The chemical problem at this site is that greasy and charged groups share one surface. Aromatic rings and leucines lie among lysines, arginines and carboxylates, spread over helices, strands and loops, and a binder has to make up for the water it displaces from every polar group it covers.

The target is a maltose/galactoside acetyltransferase domain-containing protein from Mucorales, possibly just one domain of it: MPTEKEKMLSGETYIPWDEELTADRDRAEVLQNELNEAKTREAQKKAAQRLFGHFGKNSHLRPNFRCDYGYNIFIGDDVDINYDCTFLDVGKVTIGDRTLFGPGVHIYSVNHPLDPEERRKAPVEYGKNVSIGHDVWIGGRVTICPGVSIGNGVTVGAGSLVTKDVPDNVLVVGSPAKIVKSFNKKE

The binder is a 124-residue nanobody (VHH), which starts as: QVQLVESGGGLVQAGGSLRLSCAASGFTVSSYAMAWFRRAPGKEREFVAAITWHGGYTYYTDSVKGRFTISRDHAKNTVSLQMNSLRPEDTAVYYCARSRVGSILIKEEDYAYWGQGTRVTVSA

Every structure and outcome here comes from computation, and none has been measured at the bench. Numbering runs sequentially along each chain and follows no antibody scheme. Each variant is compared with the best design so far, called the reference. At first that is the starting design, which cannot be placed reliably on the target.

Carrying V101S, the nanobody is predicted to be a stronger binder than the reference. The complex now has a defined pose, in which Ser101 of CDR3 hydrogen-bonds to the target's Arg27 and rests against both that residue and Tyr71. A hydroxyl plausibly suits a neighbouring arginine better than valine's methyl groups do. This variant becomes the reference.

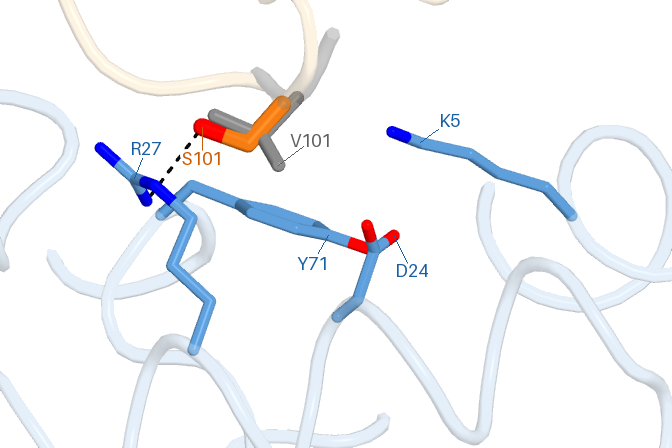
V101S, with the old side chain in gray, the new one in orange, and target Lys5, Asp24, Arg27 and Tyr71 in blue. In every panel, a dashed line is a polar contact in that particular model; the description keeps to bonds found in a majority of the models.

With R98E+S103W, the binder is expected to hold the target far less avidly. In the reference CDR3, Arg98 grazes target Glu20, and Ser103 hydrogen-bonds to the backbone of target Arg50 and Leu51. The variant has no dependable pose. An acid near Glu20 could be repelled, and an indole may not fit where serine does, but neither mutation can be singled out.

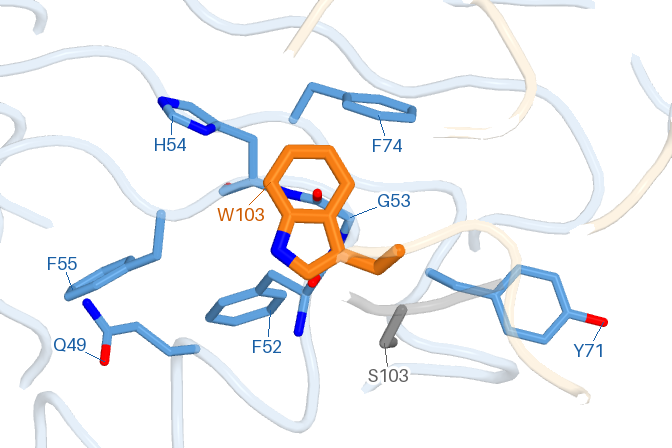
S103W laid onto the reference pose, with target residues including Gln49, Phe52, Tyr71 and Phe74.

With G102Q in place, predicted binding falls steeply. Gly102 in CDR3 lies just within reach of the target's Lys5 and Tyr71, and with glutamine the nanobody no longer docks convincingly. The loop may need glycine's backbone freedom, or may lack room for a side chain.

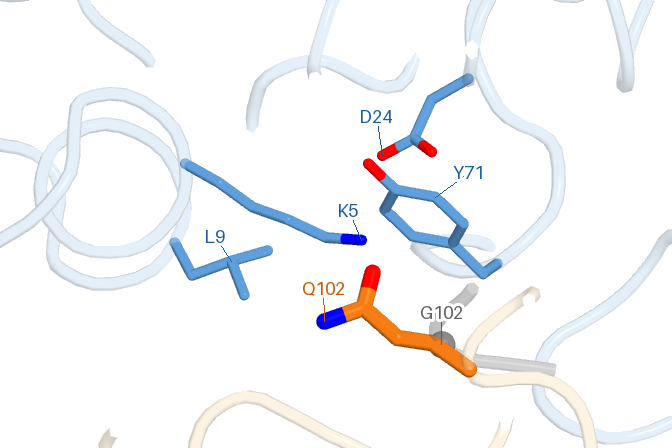
G102Q beside target Lys5, Leu9, Asp24 and Tyr71.

Benchmarked against the reference, the H54D variant ranks far higher for predicted binding. The binder's His54, in CDR2, lies against target Phe74 and Lys92. Aspartate keeps both contacts and adds a salt bridge to Lys92, the likely source of the gain. Over in CDR1, Thr28 also settles against target Glu6. H54D is carried forward with V101S.

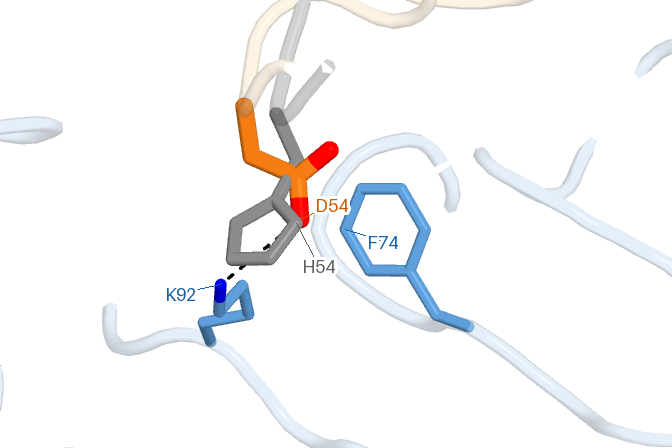
H54D with target Phe74 and Lys92.

Carrying T28E, the design is modelled as a weaker binder than the reference. Thr28 hydrogen-bonds to target Glu6 through both its backbone and its side chain. Glutamate keeps the backbone bond and the packing, but puts a carboxylate in place of the hydroxyl, where it probably repels Glu6.

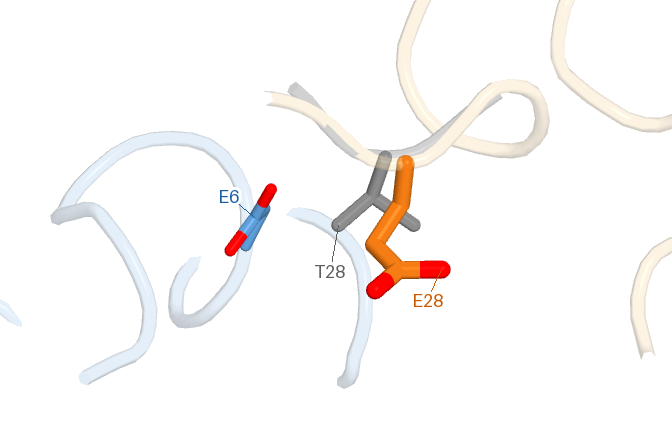
T28E next to target Glu6.

With D54Y, the prediction is much less avid binding. Tyrosine still leans on target Phe74 and Lys92, but the salt bridge is gone. Packing also lapses between the binder's Thr28, Thr52 and Tyr59 and the target's Glu6, Phe74 and His54, respectively. Two ring side chains now trail aspartate here, suggesting that charge matters more than aromatic surface.

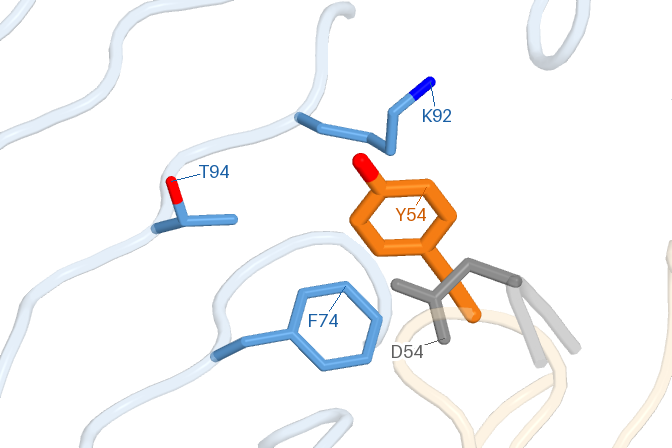
D54Y with target Phe74, Lys92 and Thr94.

With T28A in place, computed binding stays about level. Alanine gives up the side-chain hydrogen bond to target Glu6 while retaining the backbone bond and the packing. The hydroxyl therefore looks dispensable, which points to added charge or bulk as the trouble with glutamate. The reference keeps Thr28.

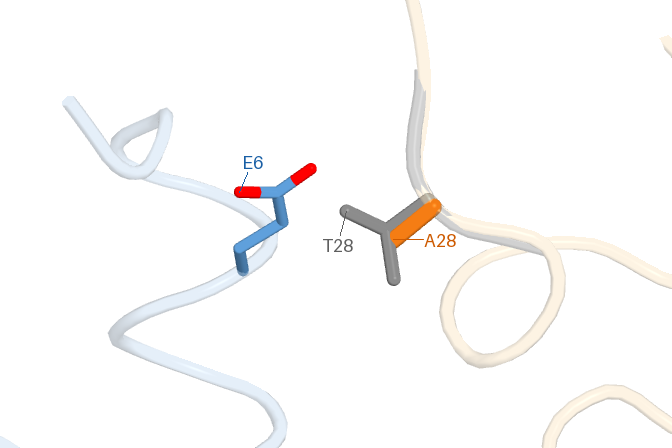
T28A next to target Glu6.

Set against the reference, the Y57R variant ranks far lower for predicted binding. Tyr57 in CDR2 nestles against the target's His54 and Phe74, and with arginine no trustworthy pose emerges. A flexible cation is presumably a poor substitute for a ring in this aromatic cluster.

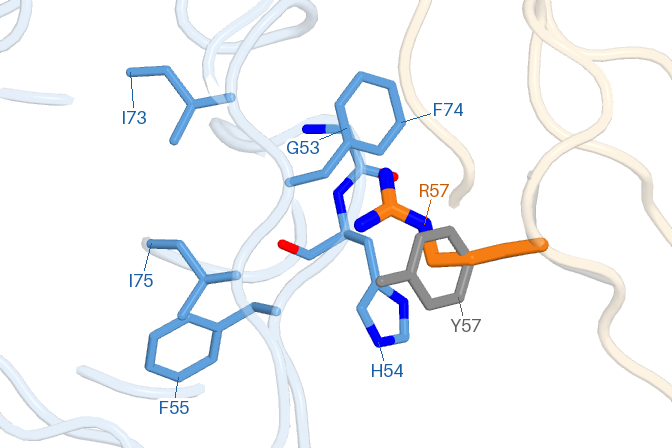
Y57R laid onto the reference pose, with target residues including His54, Phe55 and Phe74.

Carrying R100I+I104G, the nanobody is predicted to bind more strongly than the reference. Neither CDR3 position does much directly. Arg100 has no consistent partner, while Ile100 brushes target Arg27. Ile104 skims target Gln49, while Gly104 skims Arg50.

The larger changes lie elsewhere. The binder's Glu109 and Asp110 gain salt bridges to target Arg50 and Arg27, respectively, and its Ser103 packs against target Tyr71. In exchange, binder Thr28 loses its backbone bond to Glu6, and binder Trp53 and Ser101 lose their packing against Lys92 and Arg27, respectively. Removing a positive charge and a bulky side chain may let the loop reseat against the target's arginines, though each mutation's share is unknown. Both join the reference.

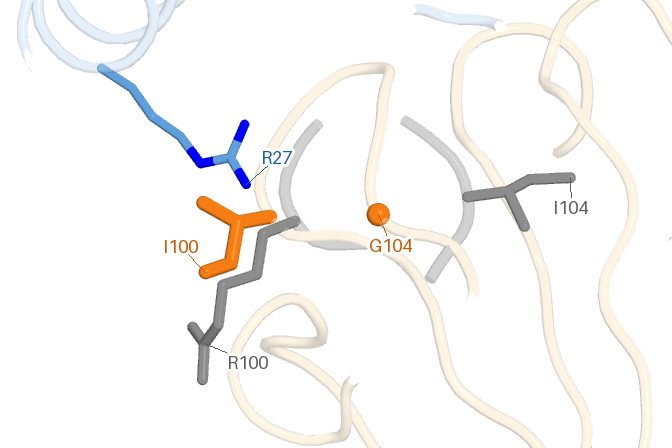
R100I+I104G with target Arg27.

With S103G, the modelled binder holds the target much as before. Ser103 at this stage hydrogen-bonds to target Arg27 and to the backbone of Arg50 and Leu51, and also meets Tyr71. Glycine makes only glancing contact with target Arg50, Phe52 and Tyr71. The contacts do not explain why this costs so little, and Ser103 stays.

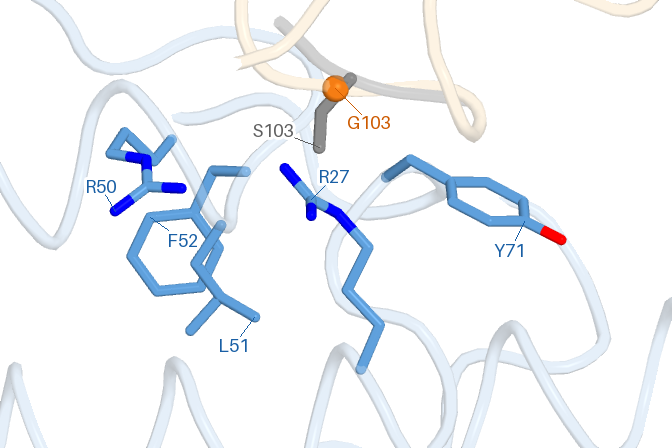
S103G among target Arg27, Arg50, Leu51, Phe52 and Tyr71.

With Y32A in place, predicted binding falls. Tyr32 in CDR1 lies along target Lys5 and hydrogen-bonds to Glu20, whereas alanine makes no lasting contact. The binder also loses Ser103's packing on Tyr71 and Glu109's bridge to Arg50. Its Arg98 now pairs with Glu20, and Thr28's backbone bond and Trp53's contact with Lys92 return, but these apparently do not make up the loss.

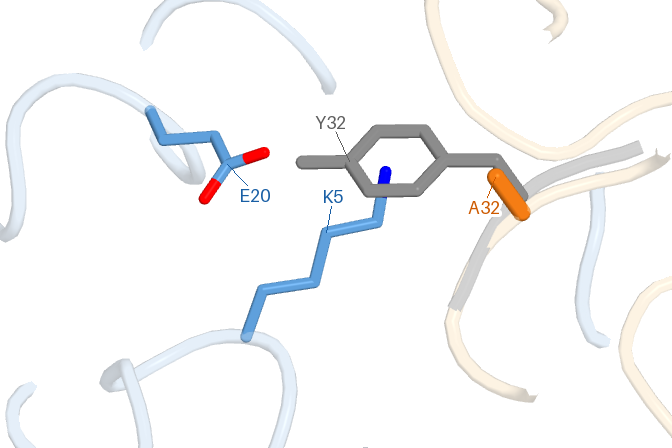
Y32A with target Lys5 and Glu20.

Benchmarked against the reference, the S31A variant ranks about equally for computed binding. Serine and alanine at this CDR1 position both sit at the fringe of target Lys5, Glu6 and Leu9, so the hydroxyl seems to contribute little. The mutation is not kept.

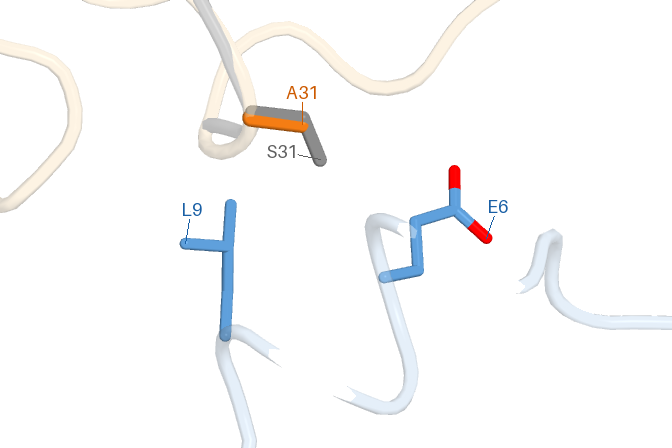
S31A near target Glu6 and Leu9.

Carrying S30L, the design is predicted to bind much like the reference. Leucine at this CDR1 position only grazes target Leu9, as serine does, so the extra hydrocarbon probably buries little. Binder Thr28 loses its hydrogen bond to Glu6, again without evident cost. Ser30 is retained.

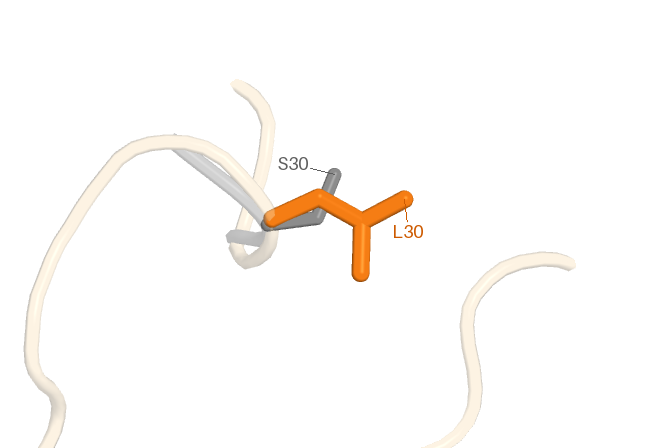
S30L, with no target residue close enough to be drawn.

With G104K, the binder is expected to grip the target far less avidly. Where glycine brushes only target Arg50, lysine lightly touches Gln49, Arg50 and Phe52. The binder's Glu109 loses its bridge to Arg50, Asp110 its packing on that arginine, and Ser103 its packing on Tyr71, although Trp53 regains Lys92. A long cation beside Arg50 plausibly unsettles the acidic pairing. Size may matter too, since the Glu109 bridge is also absent from the earlier reference with Ile104.

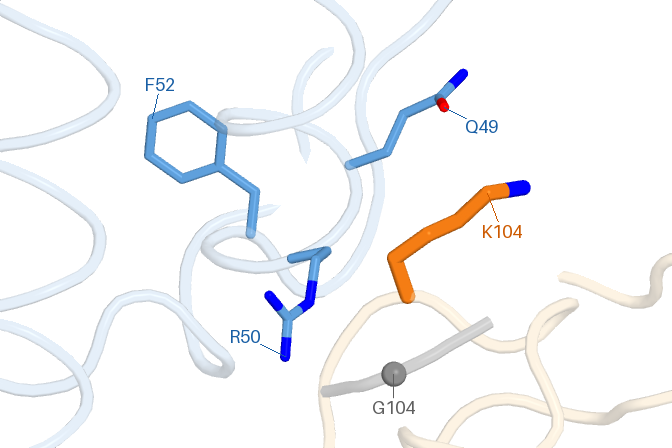
G104K with target Gln49, Arg50 and Phe52.

With W53L+D54I in place, modelled binding drops sharply. Trp53 in CDR2 spans target Leu9, Tyr71, Asn72 and Phe74 and hydrogen-bonds to the Tyr71 backbone, while leucine keeps only the packing against Leu9 and Tyr71. Ile54 trades Phe74 and the Lys92 salt bridge for a contact with Leu9, and binder Thr52 comes away from Phe74. Because replacing Asp54 alone can be very costly, the share due to Trp53 is uncertain.

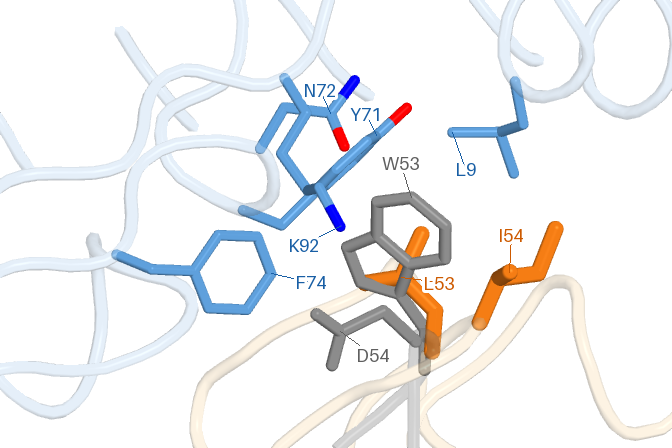
W53L+D54I with target Leu9, Tyr71, Asn72, Phe74 and Lys92.

Compared with the reference, the G102L variant ranks far lower for predicted binding. Leucine packs against target Lys5, Leu9 and Tyr71, where glycine hardly makes contact. The binder's Trp53 and Ser103 also gain packing on Lys92 and Phe52, respectively, and its Gly104 forms a main-chain hydrogen bond with Gln49. However, binder Tyr32 loses both Lys5 and Glu20, and Thr28 loses its bond to Glu6. Taken with the glutamine result, this suggests that a sizeable side chain here disturbs how the nanobody seats.

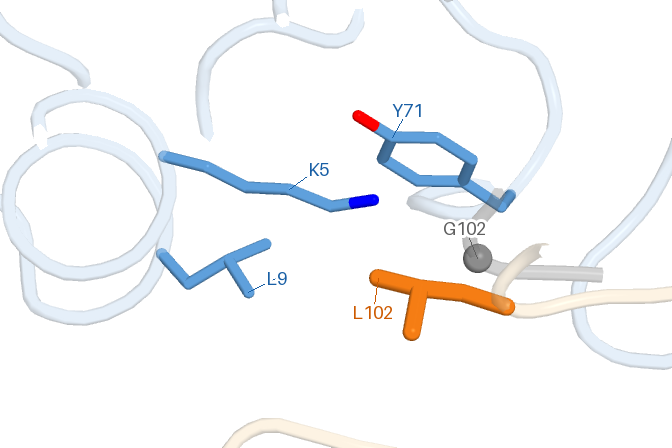
G102L with target Lys5, Leu9 and Tyr71.

The best design overall is H54D+R100I+V101S+I104G, which has a confidently modelled interface and ranks far above the start for predicted binding: QVQLVESGGGLVQAGGSLRLSCAASGFTVSSYAMAWFRRAPGKEREFVAAITWDGGYTYYTDSVKGRFTISRDHAKNTVSLQMNSLRPEDTAVYYCARSISGSGLIKEEDYAYWGQGTRVTVSA

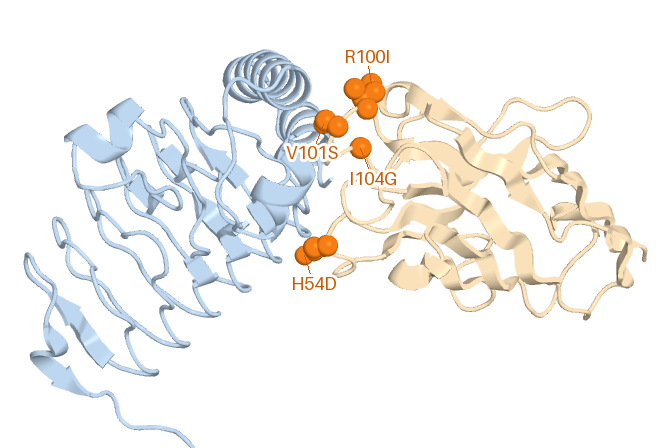
The whole final complex, with the target in pale blue, the binder in pale orange and the side chains that differ from the start as orange spheres.

For this target, the predictions favor a CDR2 that combines an acid with aromatic rings. Binder Asp54 pairs with target Lys92, while Trp53, Tyr57 and Tyr59, helped by Thr52, cover the patch around target Tyr71, Phe74 and His54. Of these, only positions 54 and 57 are supported by single mutations. In CDR1, they favor Tyr32 against target Lys5 and Glu20, whereas positions 28, 30 and 31 tolerate the uncharged replacements tried.

In CDR3, they favor a compact stretch with serine at 101, glycine at 102, serine or glycine at 103, and glycine at 104, the last adopted together with Ile100. That arrangement leaves binder Glu109 and Asp110 paired with the target's Arg50 and Arg27. They argue against bulk at 102, a long cation at 57 or 104, glutamate at 28, and giving up the acid at 54, even when a substitution adds local contacts.